# Side-chain changes in a minibinder against a Streptomyces transcriptional regulator

The target was a winged helix-turn-helix transcriptional regulator from Streptomyces, or possibly one domain of it.

Target sequence: MGDKWSLPVLSSIDPDGARFAELRRNVDGISGRMLTATLRNLEQDGLVTRVVRPTAPPQVDYRLTSNGRALLSAIDCLAVRYADHYEGSPAVEPAIEPGVESEPDPTGP

Starting binder sequence: SEFLEILRKIIAAPSYEDAEEYIYELLRLVLEFLRGEKDEEKRTEFLEFIKMYFRGARDGKEEEMEYALDKIGEIINQ

Structure prediction before any mutation:
């Protein structure tokens, strides 16, 4: 089963969505075939959805569903928990792109 | 069950490093459940109770954690 890419791919999908090419660049070591398979599995599992934007040319974005966000939120609770227990150690890295933020998009399902 | 034991082991771990393998195992089992369950309401319930469990652990809400465990057990054991 190709489940090893599911969390890295989910974590790389911004709230505004992400293009296939962006995900391939941001997920170290993933091949195009593995990314395609992973996205299809995540879509089938109800964690990711494809959105076609009516631009010229049309753009396809992958977005987290509410279930995808719930899963990541549950995992995030764990990161906070362990940061509080290991004072003096910067094992929990606040540095990973904390300045990359997007306003909530009300177009989710 | 293995699933509920994994949830407990994650919370009992003293560090992220000790919990890491259980977190990956949990993710594998969650994705396996979602793969086999096509009822969207059941998928949502399952994930919301998992979120409730970890949020309760973060916030020290033991009753919320026990309620979530009971519900997860009901969902996976049917």
């Amino acid at each position: 089963m190709g489940d090893k890419w599911s969390l890295p791919v989910l974590s790389s999908i911004d709230p505004d969505g992400a293009r296939f090419a962006e995900l391939r660049r941001n997920v170290d070591g993933i091949s195009g075939r593995m990314l395609t398979a992973t996205l299809r599995n995540l879509e089938q599992d109800g964690l990711v959805t494809r959105v076609v934007r009516p631009t010229a040319p049309p753009q396809v974005d992958y977005r987290l569903t509410s279930n995808g966000r719930a899963l990541l939120s549950a995992i995030d609770c764990l990161a906070v928990r362990y940061a509080d227990h290991y004072e003096g150690s910067p094992a929990v890295e606040p540095a990973i792109e904390p300045g990359v933020e997007s306003e909530p998009d009300p177009t989710g399902p | 069950s293995e699933f509920l034991e994994i949830l407990r082991k994650i919370i009992a771990a003293p560090s992220y490093e000790d919990a890491e393998e259980y977190i990956y195992e949990l993710l594998r089992l969650v994705l396996e459940f979602l793969r086999g369950e096509k009822d969207e309401e059941k998928r949502t319930e399952f994930l919301e109770f998992i979120k409730m469990y970890f949020r309760g652990a973060r916030d020290g809400k033991e009753e919320e954690m026990e309620y979530a465990l009971d519900k997860i057990g009901e969902i996976i054991n049917q």

All structures and effects on binding described here were computed rather than measured, and they may be mistaken.

1. The first mutant carried p.Thr44Gln in helix 3 of the binder, where threonine formed a hydrogen bond with the target's Asn67. The predicted result was poorer binding than that of the parent, the best design so far. Glutamine only grazed the target's Ser66 and Asn67, although binder Leu31 gained contact with target Asp45. The longer side chain probably placed its polar end too far out to keep the bond, and the change was dropped.

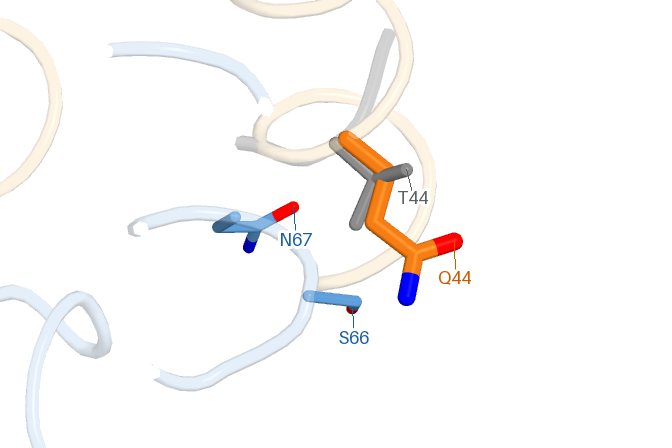
The p.Thr44Gln change beside target Ser66 and Asn67, with the old side chain in gray, the new one in orange and target residues in blue. Only one of the repeated predictions is pictured each time, with dashes for its possible hydrogen bonds; the text counts only contacts that most of the models share.

2. In helix 2, p.Leu31Tyr replaced a leucine that rested against the target's Asp3. Our model suggested that recognition of the target was essentially unaffected. Tyrosine retained that contact and also reached the target's Ser6 and Leu47. The site thus seemed to have room for a ring without rewarding the extra contact, and leucine was kept.

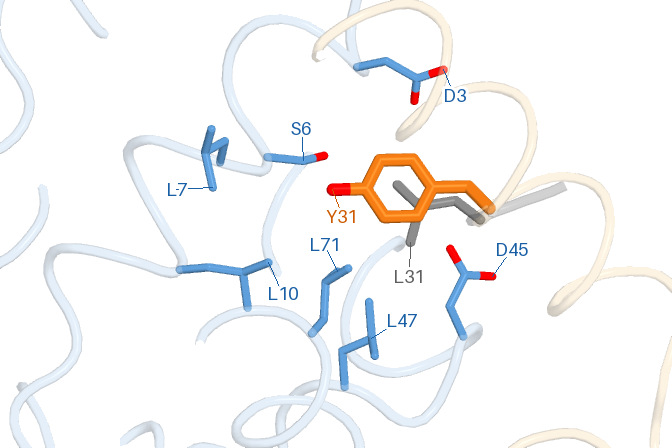
The p.Leu31Tyr change among target Asp3, Ser6, Leu47 and their neighbors, with the old binder laid onto the new pose.

3. The binder's Leu47, in helix 3, lay against target Asn67 and Leu71, and p.Leu47Ala shortened it to a methyl group. As a variant of the parent, this mutant was predicted to be a far weaker binder. It could not be placed on the target with confidence, so no new contacts could be assigned. Removing the branched hydrocarbon probably deprived the interface of an important hydrophobic anchor, and the change was rejected.

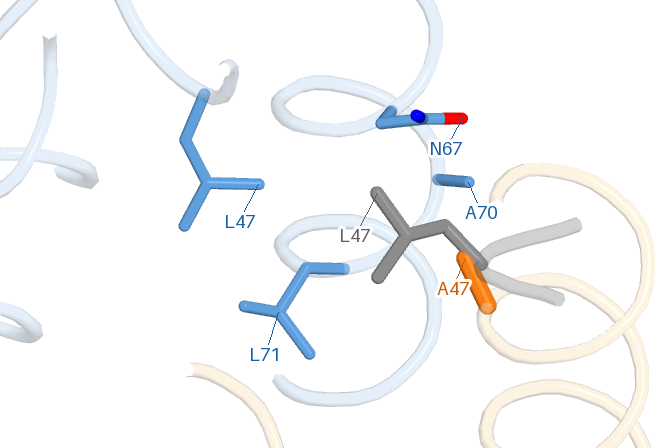
The p.Leu47Ala change, shown with target Leu47, Asn67, Ala70 and Leu71.

4. The change p.Phe54Tyr added a hydroxyl to a helix 3 ring that sat on the target's Ala74 and Leu78. With it in place, the binder was expected to bind less well. The pose shifted, and the ring now met target Ser73, Ala74 and Cys77. Binder Tyr24 gained contact with target Leu7, as did binder Leu27 and Val30 with target Leu71. However, binder Ile10 and Ile23 left target Leu78, and binder Glu40 lost its bond to target Asn67. The hydroxyl was probably ill suited to the nonpolar surface around Leu78, and phenylalanine stayed.

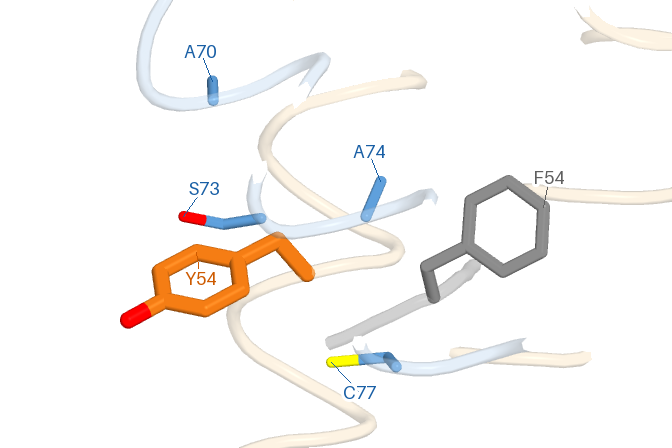
The p.Phe54Tyr change near target Ala70, Ser73, Ala74 and Cys77, with the old binder laid onto the new pose.

5. Glu40, in helix 3 of the binder, was hydrogen-bonded to target Asn67 before the change p.Glu40Met. The computed outcome was poorer binding. Methionine made only glancing contact with Asn67, while binder Leu31 picked up target Asp45. A thioether is a poor substitute for a carboxylate as a hydrogen-bond acceptor, which probably accounted for the loss. The parent was retained.

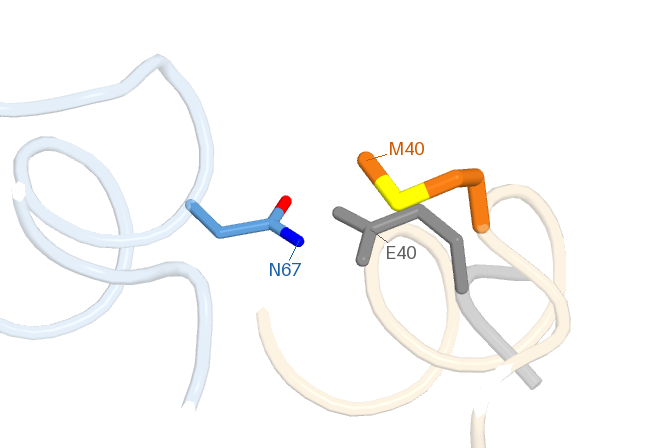
The p.Glu40Met change beside target Asn67.

6. Further along helix 3, p.Lys51Leu replaced a lysine that lay across the target's Ser73 and Ala74. Our model suggested that this enhanced recognition of the target. Leucine touched the same residues, so the gain did not come from new partners. A compact nonpolar side chain may have covered this small, uncharged patch better than a flexible, charged one, and leucine also favors a helical backbone. This mutant became the parent.

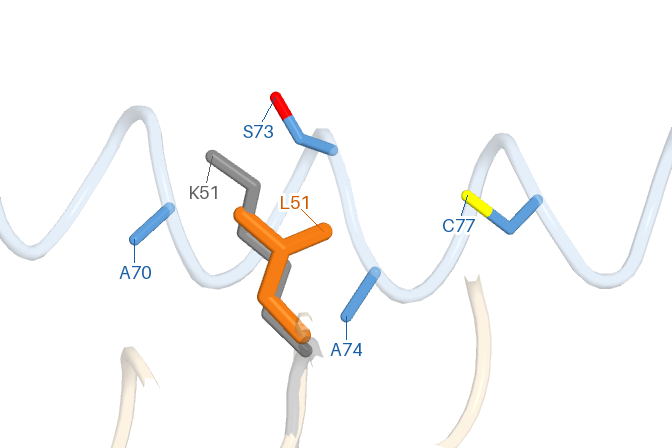
The p.Lys51Leu change, shown with target Ala70, Ser73, Ala74 and Cys77.

7. In helix 1, p.Ile10Leu altered a residue that contacted target Leu78 and formed a backbone hydrogen bond with target Tyr82. The mutant was predicted to be about as effective a binder as its parent. Both interactions survived, and binder Ala13 came to rest on Tyr82. Either isomer apparently supplied enough hydrophobic bulk, and a backbone bond need not depend on side-chain branching. Isoleucine was kept.

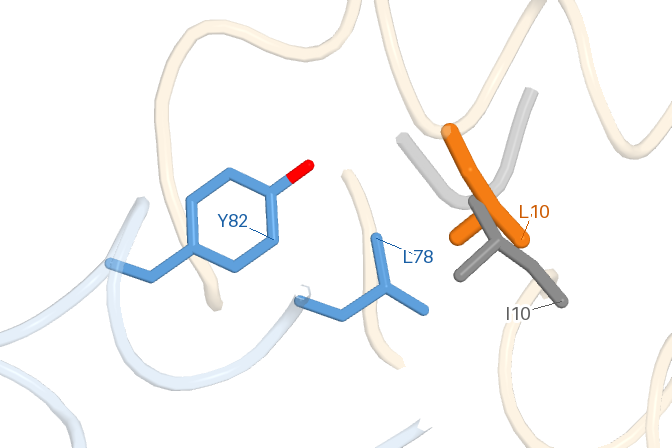
The p.Ile10Leu change beside target Leu78 and Tyr82.

8. The change p.Leu51His replaced the newly adopted helix 3 leucine, which covered target Ser73 and Ala74. With histidine in place, the binder was expected to bind less well. The same target residues remained in contact, so the contacts alone did not explain the decline. Since leucine had now outperformed both lysine and histidine, the patch seemed to prefer an aliphatic partner to a polar one. Leu51 was retained.

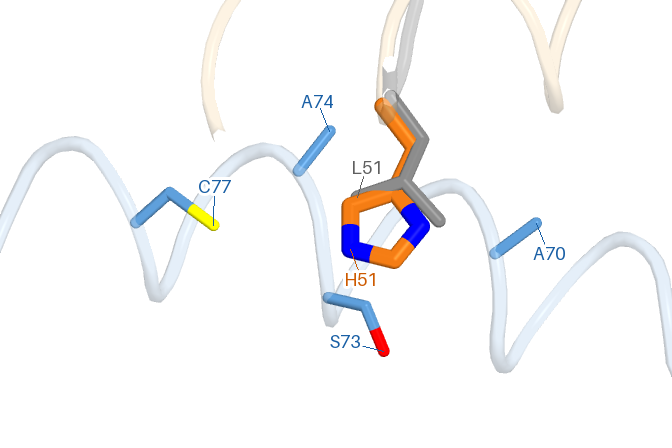
The p.Leu51His change, shown with target Ala70, Ser73, Ala74 and Cys77.

9. Arg43, in helix 3 of the binder, donated hydrogen bonds to the backbone of target Gln44 and Asp45 and leaned on Asp45. For p.Arg43Met, the prediction was much poorer binding. Methionine merely brushed target Asp45 and Asn67, and the bond from binder Glu40 to Asn67 also disappeared. Methionine preserved much of arginine's length but had no side-chain donors, suggesting that the guanidinium group held this polar region together. The change was discarded.

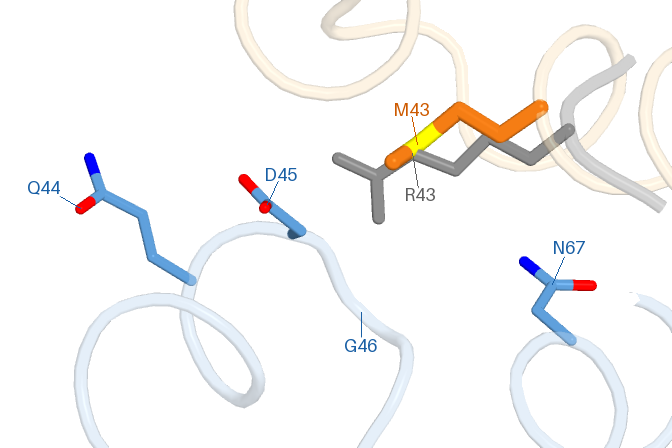
The p.Arg43Met change near target Gln44, Asp45, Gly46 and Asn67.

10. The change p.Glu48Asp shortened a helix 3 side chain that scarcely reached the target's Ala70. Our model suggested no appreciable effect on recognition. Aspartate kept the negative charge and the same marginal contact. The position was probably too peripheral for one methylene group to matter, and the parent stood.

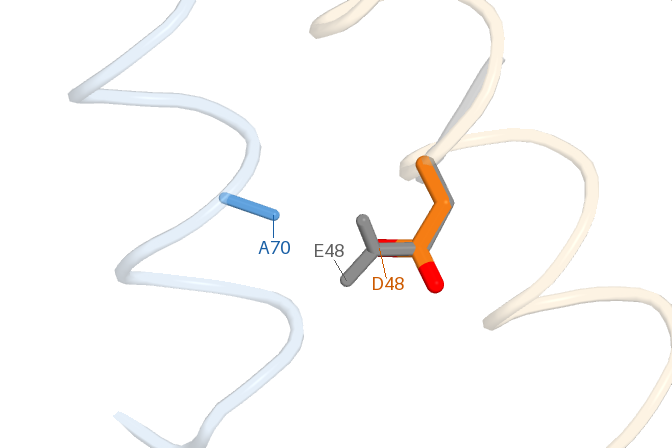
The p.Glu48Asp change beside target Ala70, with the old binder laid onto the new pose.

11. In helix 2, p.Arg35Leu removed an arginine that formed a salt bridge with the target's Asp45. Relative to the parent, the mutant was predicted to be a far weaker binder. Leucine settled against target Gln44, and the salt bridge was gone. Nonpolar contact apparently could not replace charge pairing at this acidic part of the target, so arginine was kept.

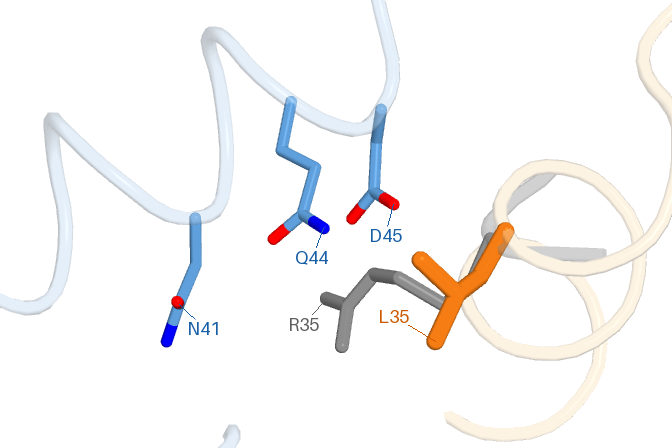
The p.Arg35Leu change near target Asn41, Gln44 and Asp45.

12. The change p.Arg43Trp put a large aromatic ring in place of the helix 3 arginine that bonded to the backbone of target Gln44 and Asp45. With this change, the binder was expected to bind far less well. Tryptophan lay on target Asp45 and Gly46 without making those bonds. Binder Tyr24 gained target Leu7, binder Leu31 moved from target Asp3 to Asp45, and binder Glu40 again lost its bond to target Asn67. As neither a flexible nor an aromatic hydrophobic residue could stand in, the site probably depended on arginine's charge and hydrogen bonding. Arg43 remained.

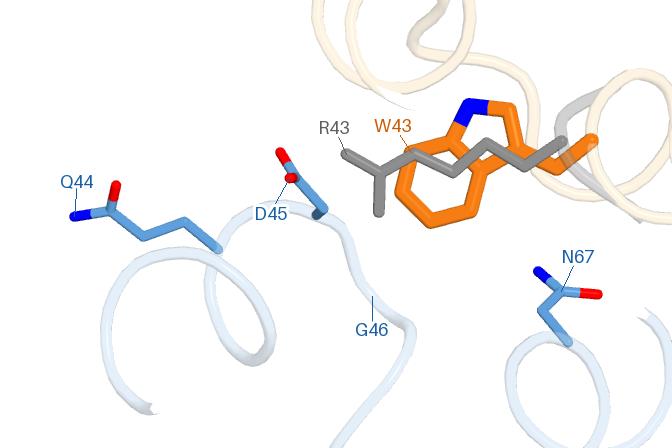
The p.Arg43Trp change near target Gln44, Asp45, Gly46 and Asn67.

13. In helix 2, p.Tyr16Leu replaced a ring that rested on the target's Tyr82. The computed outcome was essentially unchanged binding. Leucine also lay against Tyr82, suggesting that nonpolar contact sufficed and that neither the binder's ring nor its hydroxyl was essential. The change was not carried forward.

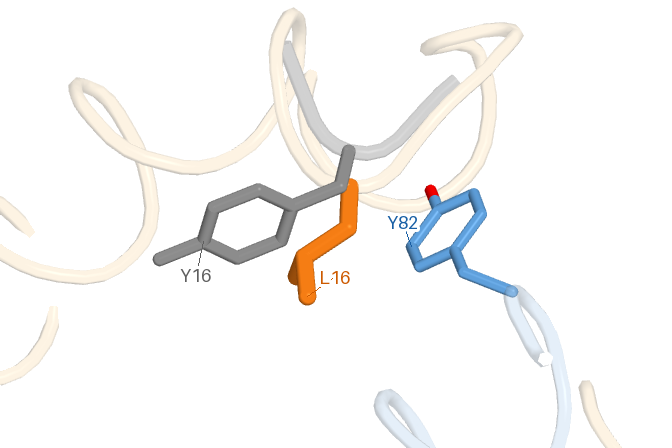
The p.Tyr16Leu change beside target Tyr82.

14. The change p.Ile23Val trimmed a helix 2 residue that contacted target Leu78. Our model suggested that recognition was much the same. Valine only skimmed target Ile75 and Leu78, while binder Ile11 made a contact with target Arg81 that this parent lacked. Other binder residues around Leu78, such as Ile10 and Phe54, may have made the lost carbon dispensable. Isoleucine stayed.

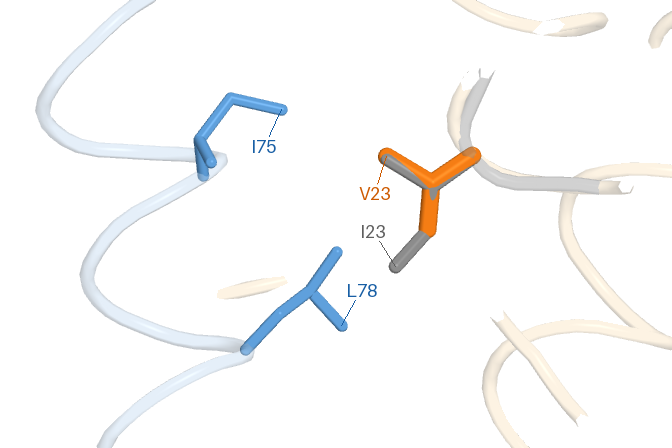
The p.Ile23Val change beside target Ile75 and Leu78, with the old binder laid onto the new pose.

15. Also in helix 2, p.Leu27Met replaced a leucine that sat against the target's Leu7. As a variant of the parent, this mutant was predicted to be a stronger binder. Methionine kept Leu7 and extended to target Leu71, which binder Val30 now touched as well. Its longer, unbranched side chain probably filled the hydrophobic space between these target leucines more fully. The mutant became the new parent.

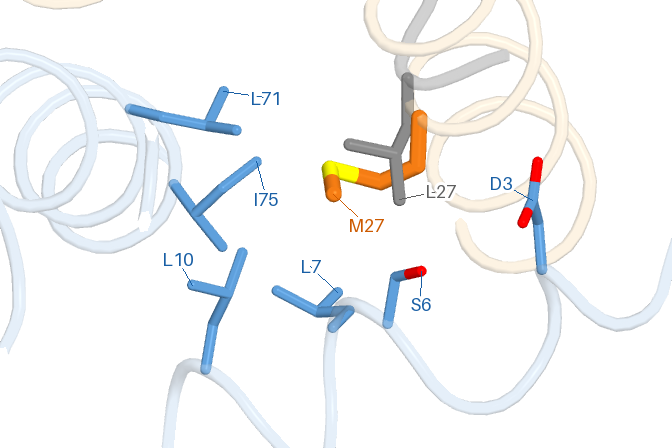
The p.Leu27Met change among target Leu7, Leu71 and neighboring residues.

16. In helix 3, p.Ala57Asp altered a residue whose backbone was hydrogen-bonded to target Arg81. With aspartate in place, the binder was expected to bind about equally well. The carboxylate formed a salt bridge with Arg81, but binder Arg35 lost a salt bridge to target Asp3 that was present in the parent. The gain and loss may have offset each other, or the new pair may have been worth little in competition with water. Alanine was kept.

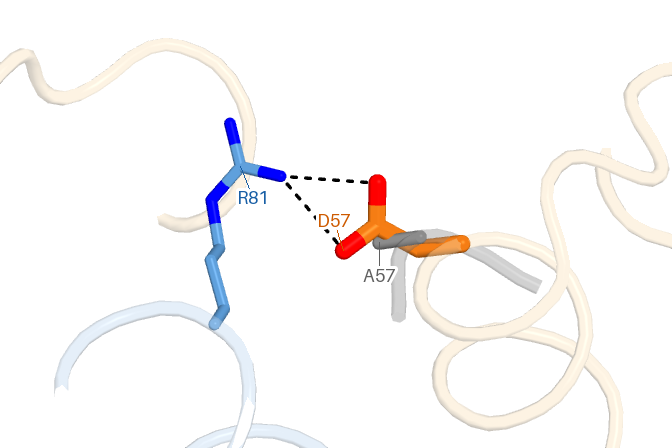
The p.Ala57Asp change beside target Arg81.

The best design overall combined p.Lys51Leu and p.Leu27Met. It was predicted to bind far better than the starting design, and its interface was modelled with confidence.

Final binder sequence: SEFLEILRKIIAAPSYEDAEEYIYELMRLVLEFLRGEKDEEKRTEFLEFILMYFRGARDGKEEEMEYALDKIGEIINQ

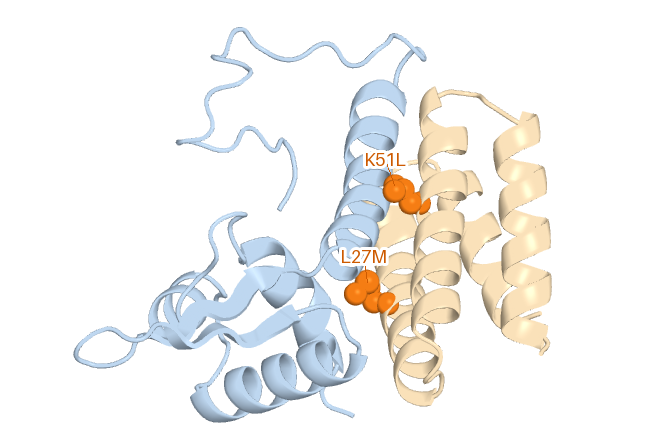
The whole final complex, with the target in pale blue, the binder in pale orange and the side chains that differ from the start as orange spheres.

Taken together, the predictions favored a well-fitted hydrophobic face on the binder. This called for leucine at position 47 against target Asn67 and Leu71, methionine at 27 spanning target Leu7 and Leu71, leucine at 51 over target Ser73 and Ala74, and phenylalanine at 54 on target Ala74 and Leu78. They argued against shrinking position 47 to alanine, placing a polar side chain at 51 or adding a hydroxyl at 54.

Beside that face, the predictions favored specific polar partners. Binder Arg35 paired with target Asp45 and, in the final design, Asp3, while binder Arg43 bonded to the backbone of target Gln44 and lay against Asp45. Binder Glu40 and Thr44 supplied hydrogen bonds to target Asn67. Hydrophobic replacement of either arginine carried a large predicted cost, and methionine at 40 or glutamine at 44 was also unfavorable.

Binder positions 10, 16, 23, 31, 48 and 57 tolerated the single substitutions tried, without a predicted gain. The modelled preference was therefore to preserve the arginines and the partners of target Asn67, and to refine the fit of nonpolar side chains against the target's Leu7, Leu71 and Ala74.